The target was a putative bacterial phosphoethanolamine N-methyltransferase: MSYSSIPTRGRTLDYAAGVYDILEPWVMFGFQEKINRQVIDHLEIEPDHRILDVGCGTGVVTRMISEKLSPEKGGVAIGIDAAGKMIQGAVEKRQGPACTFRTAAAEALPFENDSFDSVVSTLFFHHIQMDLKIRAFAEAFRVLKPGGRLVISDMHVPETFLGALIAHASRWLLFQPQIGENIRGVLPDLIQEAGFTYPRLVKTYLGYITLFVSKKPVGLTS

The starting design was a 63-residue minibinder: SLREAMEEVWAEFLEEFFRKAGGSPEILPEPPMPGLNEEQLRLFEELDRRMEALLEEAERRAR

The two are predicted to dock like this:
């Protein structure tokens, strides 16, 4: 790759596209799978677990979870997403005995209190505004059993200049202003305010995507 | 347009960001990636201020 002048018309998009074109194959292919495997590891899945995947998209993580479950023992991974097209794709590609999908809003989950062993979400919260972030965590808390796990992988305070460039470009050039909430570091406090233990920040990938692990307390207040 | 204004602010930010670093957008660091220094943090803060001002102006002019 060599340095060159980029035409002024459309140049900011060309700069962003050029940066993403160089990084995207390397980042998306290698690091996304690495991040997903770490998410799976921190769920500490048992074959009889019921696990909710919030913002599942086309169900990649939901399916990975289901591969560690036993439907004979009652294990199931349920993926939800508000986008019907995403769920249609997930059903077509990934539905199975322990891997099911539903169209649903994260802020109004169609499940009973205390019904899941774990709740997971990957790259979802940076898509929704503050009030919806708050309500989604309240719902995650409600449906999770006492002692259950919350595992989140999402944008957080950037630690590297490249991670900051990617996060800020996403915020401003893709018109996603709510990303500003994530990169200012809102998630740990929101997780705690919903009633979870203060999350452990396990690791940051690409300098801006952080893995959070927390639990619903086992106390009498659930 | 708001998009064009934001693209111009972004382009000016990138030029300043890499000019101070003594490099270019084509010369990306190898992993593990370097952290943020104080000058880089100030540039991101200025970028955010300029972008927020553009959004507020656009909202004020709309309806």
């Amino acid at each position: 790759m060599s340095y060159s002048s980029i035409p002024t018309r459309g140049r900011t998009l060309d700069y962003a596209a050029g940066v993403y074109d160089i990084l995207e194959p390397w980042v998306m292919f290698g690091f996304q799978e690495k991040i997903n495997r770490q998410v799976i590891d921190h769920l500490e899945i048992e074959p009889d677990h019921r696990i909710l995947d919030v913002g599942c998209g086309t169900g990649v993580v939901t399916r990975m979870i289901s591969e560690k479950l036993s439907p004979e023992k009652g294990g199931v991974a349920i993926g939800i997403d508000a986008a019907g097209k995403m769920i249609q794709g997930a059903v077509e590609k990934r539905q199975g005995p322990a891997c099911t999908f539903r169209t649903a809003a994260a802020e109004a989950l169609p499940f009973e209190n205390d019904s899941f062993d774990s709740v997971v979400s990957t790259l979802f919260f940076h898509h929704i505004q503050m009030d919806l972030k708050i309500r989604a965590f309240a719902e995650a808390f409600r449906v999770l059993k006492p002692g259950g796990r919350l595992v989140i992988s999402d944008m957080h305070v950037p630690e590297t200049f490249l991670g900051a460039l990617i996060a800020h470009a996403s915020r401003w050039l893709l018109f996603q202003p709510q990303i500003g909430e994530n990169i200012r570091g809102v998630l740990p406090d929101l997780i705690q305010e919903a009633g979870f233990t203060y999350p452990r920040l396990v690791k940051t990938y690409l300098g801006y995507i952080t893995l959070f692990v927390s639990k619903k307390p086992v106390g009498l207040t659930s | 347009s708001l998009r064009e204004a934001m693209e111009e602010v972004w382009a000016e930010f990138l030029e300043e960001f890499f000019r101070k670093a003594g490099g270019s957008p084509e010369i990306l660091p190898e992993p593990p990636m370097p952290g943020l220094n104080e000058e880089q943090l100030r540039l991101f803060e200025e970028l955010d201020r300029r972008m927020e001002a553009l959004l507020e102006e656009a909202e004020r002019r709309a309806r």

The site ran from target Pro158 to Pro177: a short loop, then a mostly helical stretch carrying Phe161, Leu165, His168, Arg171 and Trp172. Residues in that range are the target's, and lower numbers are the binder's unless marked otherwise. All structures and outcomes here were computed, and none was confirmed by experiment. Each variant was compared with the parent sequence, the best design up to that point.

## Variant 1

Glu30Val changed a binder loop and Gln40Ala changed helix 3. Neither old residue had assignable contacts, since the starting design could not be docked reliably. Predicted affinity rose, and both substitutions were kept. Val30 lay against Phe161, while Ala40 had no consistent partner. An aromatic ring plausibly suited valine better than a carboxylate, though neither substitution was tested alone.

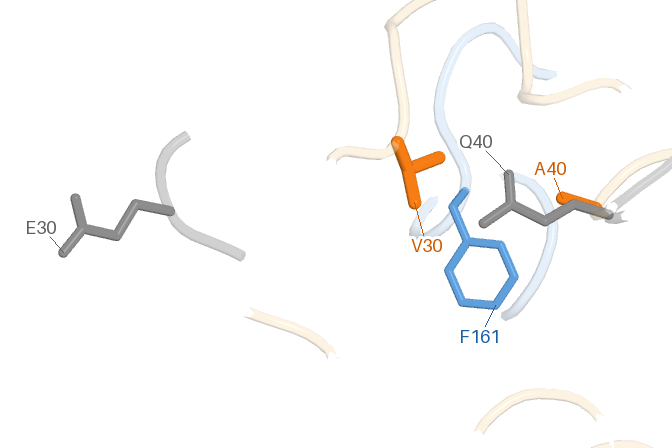
Glu30Val and Gln40Ala with target Phe161; old side chains are gray, new ones orange and target residues blue. The close-ups each come from a single predicted structure, whose polar contacts are dashed; the discussion ignores those that don't recur across predictions.

## Variant 2

Arg3Met replaced a helix 1 residue resting on Phe175, and Leu47Lys a helix 3 residue against Trp172. The variant scored far below the parent sequence and had no reliable placement. Putting a charge where leucine had covered the indole may have been costly.

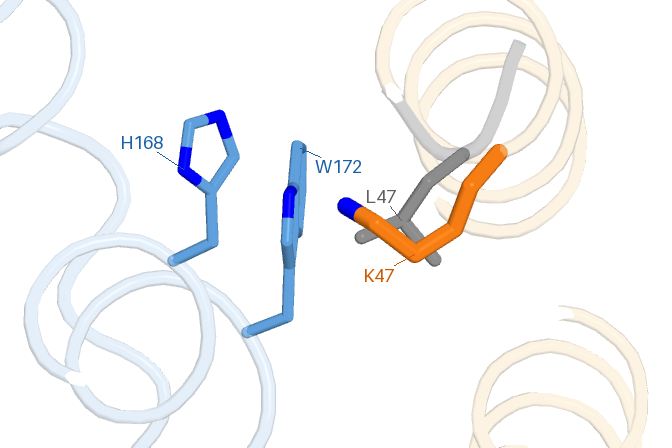
Leu47Lys overlaid on the parent pose, with target His168 and Trp172.

## Variant 3

Pro32Tyr and Leu36Asp in the loop came with Met51Phe in helix 3. Pro32 had grazed Glu159, Leu36 had covered Thr160 and Phe161, and Met51 had met Trp172. Predicted affinity fell sharply. The docking became uncertain, leaving no contacts to show which substitution was responsible.

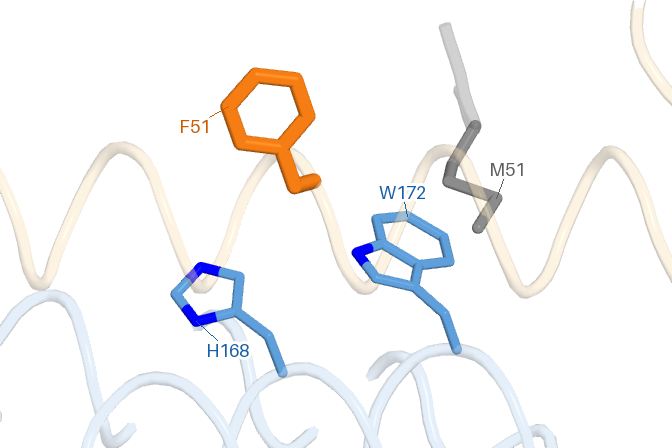
Met51Phe overlaid on the parent pose, with target His168 and Trp172.

## Variant 4

Pro32Tyr alone replaced the proline that brushed Glu159. It scored above the parent sequence and was carried forward. Tyr32 made no persistent target contact in this model, so the contacts did not explain the gain. The result did point to Leu36Asp, Met51Phe or both as the trouble in variant 3.

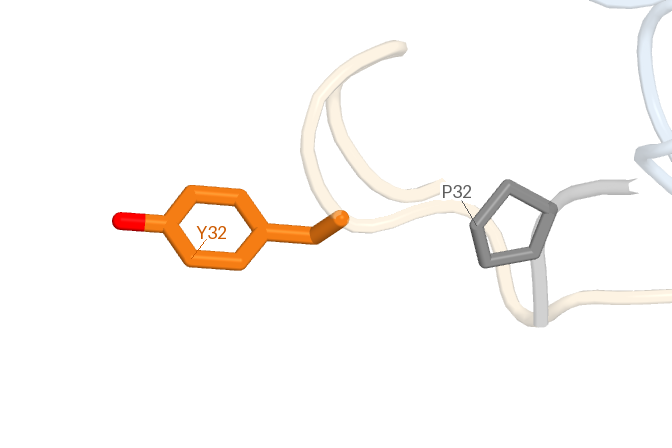
Pro32Tyr, with no target residue near enough to draw.

## Variant 5

Phe13Tyr and Phe17Met altered helix 1, where Phe13 had skimmed Leu165 and Phe17 had leaned on Phe161. Asp48Thr removed a helix 3 carboxylate that hydrogen-bonded to His168 and Trp172 and formed a salt bridge with Arg171. The result was a large fall in predicted affinity, with no dependable binding mode. Threonine could not supply that charge pair, a likely cost, although the aromatic substitutions may have contributed.

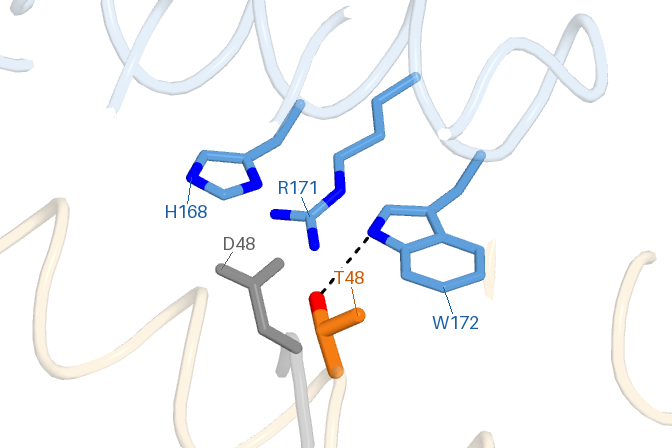
Asp48Thr with target His168, Arg171 and Trp172.

## Variant 6

Leu36Pro replaced the loop leucine lying across Thr160, Phe161 and Ala164, and Met51Glu the methionine on Trp172. This pair scored far below the parent sequence, and its position on the target was unresolved. Proline may have distorted the loop, while glutamate offered the indole less nonpolar surface.

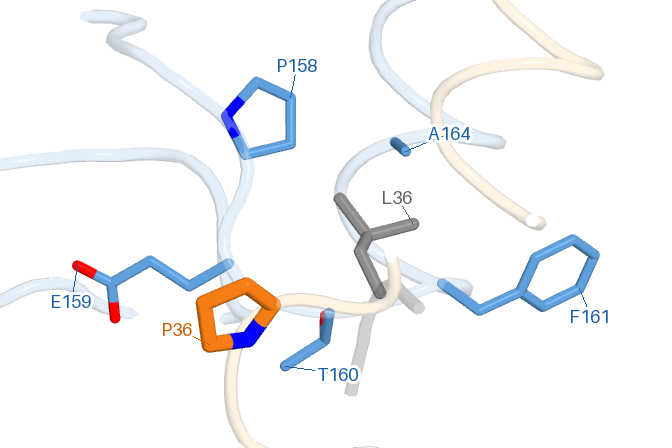
Leu36Pro overlaid on the parent pose, with target Pro158 through Phe161 and Ala164.

## Variant 7

Arg3Pro changed the residue on Phe175. Phe44Trp enlarged a helix 3 ring seated among Phe161, Ala164, Leu165 and His168. Predicted affinity fell, and no trustworthy complex emerged. Tryptophan may have been too bulky for that seat, or proline may have disturbed the start of helix 1.

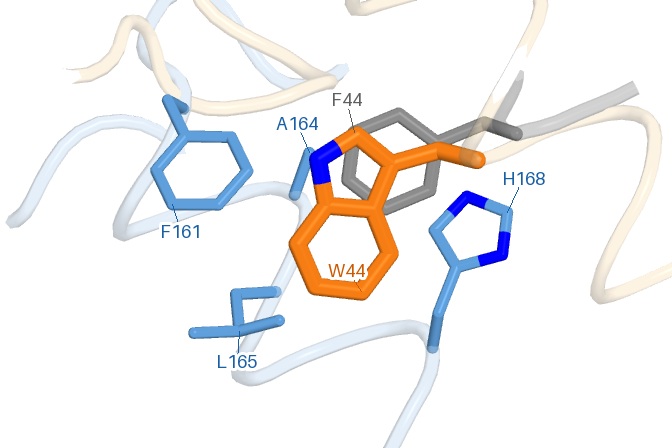
Phe44Trp overlaid on the parent pose, with target Phe161, Ala164, Leu165 and His168.

## Variant 8

Phe44Trp, in the same seat, was now paired with Glu52Trp in helix 3. Glu52 had formed a salt bridge with Arg171 and lain against Trp172. The variant scored far below the parent sequence, without a settled orientation. Losing the charge pair may have compounded crowding at position 44.

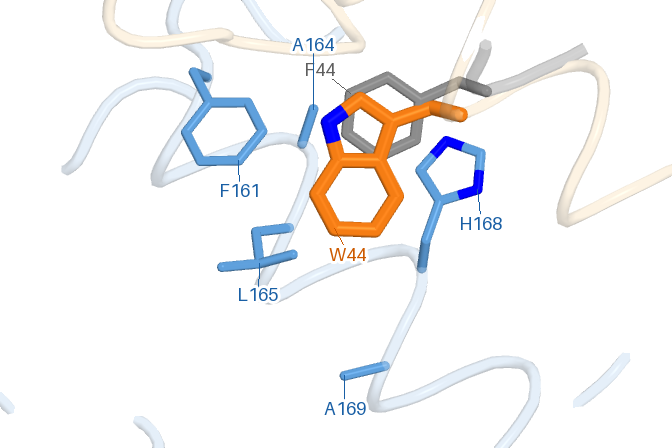
Phe44Trp overlaid on the parent pose, with target Phe161, Ala164, Leu165, His168 and Ala169.

## Variant 9

Phe13Leu, Gly35Leu and Met51Val came together. Phe13 had lightly touched Leu165, loop residue Gly35 had grazed Glu159 through Phe161, and Met51 had rested on Trp172. Predicted affinity fell steeply, and the binder could not be placed with confidence. Perhaps the loop needed glycine's flexibility, or valine was too short to reach the indole.

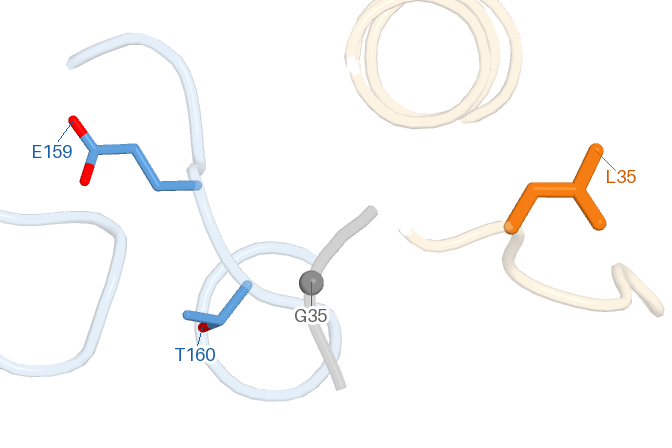
Gly35Leu overlaid on the parent pose, with target Glu159 and Thr160.

## Variant 10

Phe44Asp and Met51Arg put charges in place of the ring seated between Phe161 and His168 and the methionine on Trp172. The pair scored far below the parent sequence. No reliable interface remained, probably because helix 3 had lost much of its hydrophobic face.

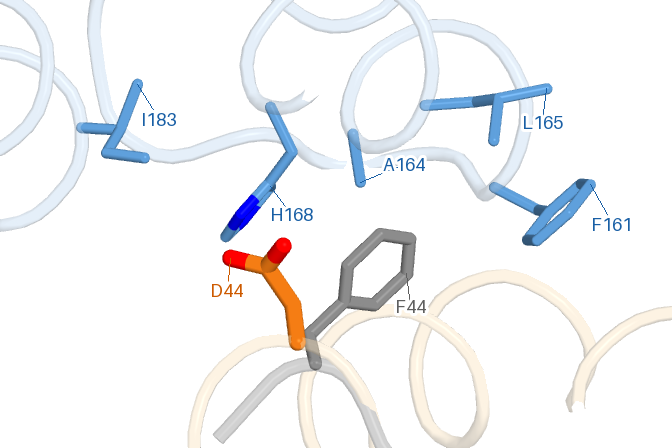
Phe44Asp overlaid on the parent pose, with target Phe161, Ala164, Leu165, His168 and Ile183.

## Variant 11

Glu7Val changed a helix 1 residue just reaching Leu173, and Leu36Ser shortened the side chain on Thr160, Phe161 and Ala164. Predicted affinity fell a long way, and the docking was ambiguous. Either substitution, or their combination, could have been responsible; valine, for one, is a comparatively poor helix former.

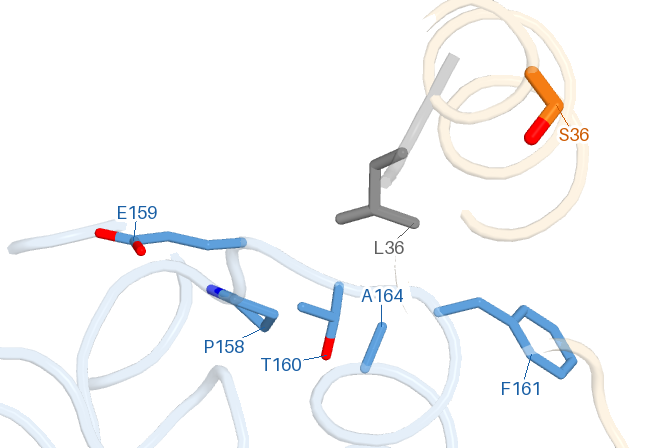
Leu36Ser overlaid on the parent pose, with target Pro158 through Phe161 and Ala164.

## Variant 12

Arg3Tyr and Leu14Ile in helix 1 accompanied Glu52Asp. Arg3 had met Phe175, Leu14 had brushed Leu165, and Glu52 had engaged Arg171 and Trp172. The variant scored below the parent sequence. The binder shifted, with Tyr3 on Phe175 and Ile14 against target Tyr15. Asp52 kept the salt bridge but not the Trp172 contact, suggesting that glutamate's extra length was useful.

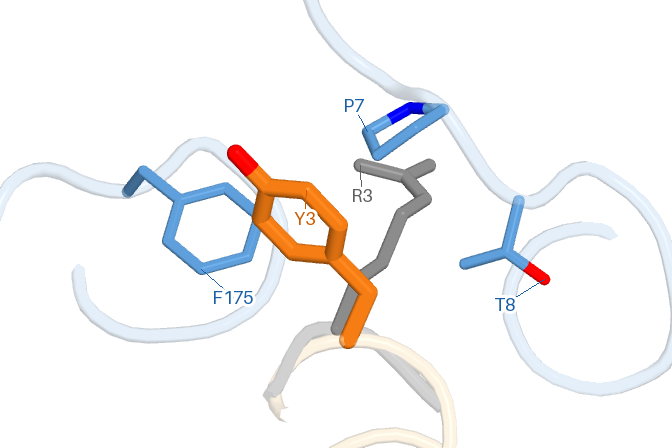
Arg3Tyr with target Pro7, Thr8 and Phe175.

## Variant 13

Pro29Phe changed a helix 2 residue with no regular target partner. With it came Leu36Ser, at the contact with Thr160, Phe161 and Ala164, and Leu55Gln, at a helix 3 contact with Trp172. Predicted affinity rose greatly, and this became the parent sequence.

The new side chains made only glancing contacts: Phe29 with Thr160 and Leu162, Ser36 with Phe161, and Gln55 with Trp172 and Pro177. The binder had moved, however. Phe17 now reached Leu165, Ile27 met Phe161, and Leu28 formed a backbone hydrogen bond with Leu162, although Asp48 stopped packing against Trp172. This reseating probably underlay the gain, which could not be assigned to one substitution. Leu36Ser had also been in variant 11, so the leucine was dispensable in at least one setting.

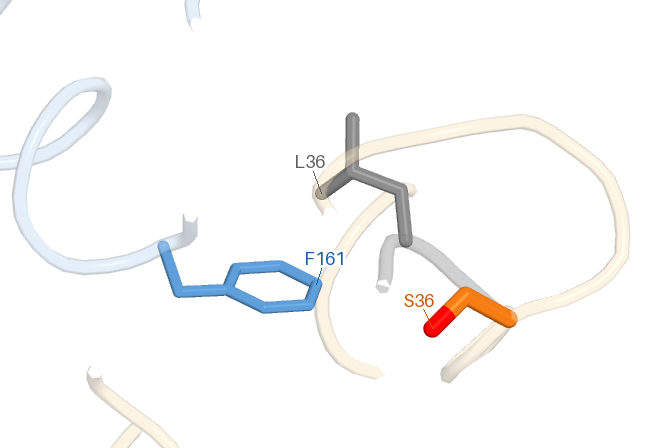
Leu36Ser with target Phe161, the old binder overlaid on the new pose.

## Variant 14

Phe13Tyr, Leu47Ile and Glu52Ile were combined. Phe13 had been lying on Leu165, Leu47 on His168 and Trp172, and Glu52 on Trp172 while pairing with Arg171. The variant scored far below the parent sequence and lacked a credible placement. Removing the salt bridge and adding β-branched residues to helix 3 were both plausible causes, as was the new hydroxyl beside Leu165.

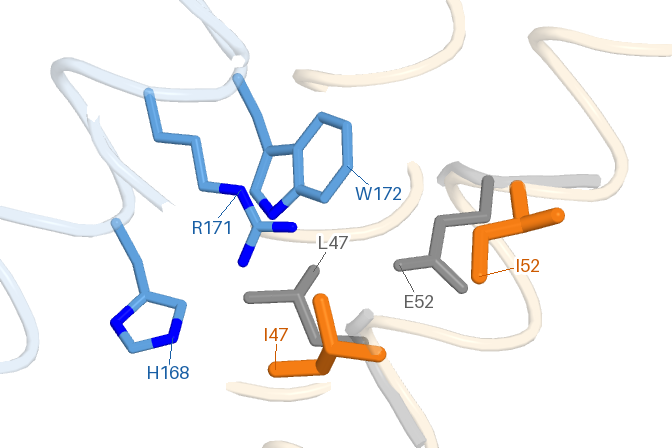
Glu52Ile and Leu47Ile overlaid on the parent pose, with target His168, Arg171 and Trp172.

## Variant 15

Ile27Tyr replaced a helix 2 contact with Phe161, and Asp48Leu the carboxylate that paired with Arg171 and hydrogen-bonded to Trp172. Predicted affinity fell heavily. Tyr27 only skimmed Phe161, and Leu48 rested on His168 without the polar bonds. Phe29 gained packing against target Ile22 and Leu162, but Phe17 lost Leu165, Tyr32 its packing against Glu159, and Phe44 its contact with Phe161. The new hydrophobic contacts apparently could not repay those losses.

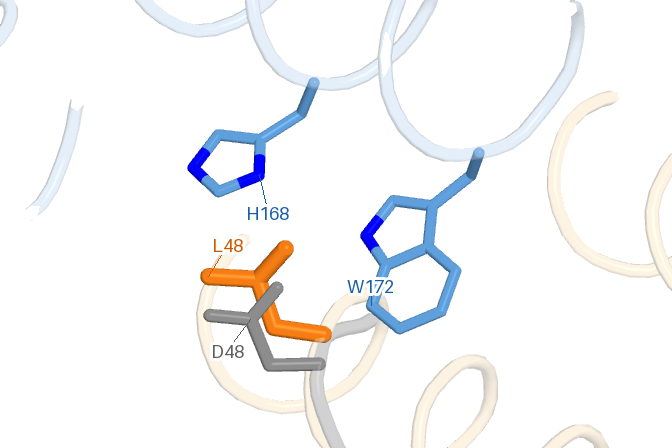
Asp48Leu with target His168 and Trp172.

## What the target favored

The best design was variant 13: SLREAMEEVWAEFLEEFFRKAGGSPEILFVPYMPGSNEEALRLFEELDRRMEALQEEAERRAR

It carried Pro29Phe, Glu30Val, Pro32Tyr, Leu36Ser, Gln40Ala and Leu55Gln, scored far above the start, and had a confidently predicted interface.

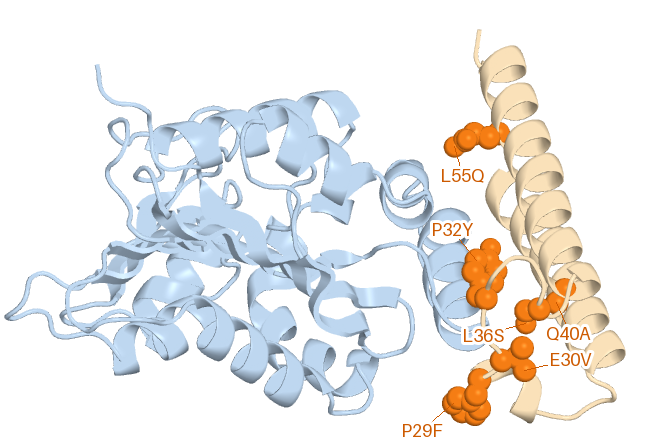
The final complex, with the target pale blue, the binder pale orange and side chains differing from the start as orange spheres.

The predictions favored a largely nonpolar collar around Phe161, formed by Phe17, Ile27, Val30, Tyr32, Asn37, Ala40, Leu41 and Phe44. Backbone hydrogen bonds secured its edge, from Leu28 to Phe161 and Leu162, Val30 to Phe161, and Tyr32 to Glu159. Along helix 1, aromatic Trp10, Phe13 and Phe17 covered Leu165, while Leu2, Arg3 and Met6 met Phe175.

On helix 3, they favored phenylalanine at 44, hydrophobic Leu47 and Met51 against Trp172, and acidic Asp48 and Glu52 facing Arg171. They argued against charge at 44, 47 or 51, a larger ring at 44, and loss of either acid. Every variant that altered one of these five positions scored below its parent sequence, but each carried several substitutions, so the evidence supported preserving this face as a whole more firmly than any single residue.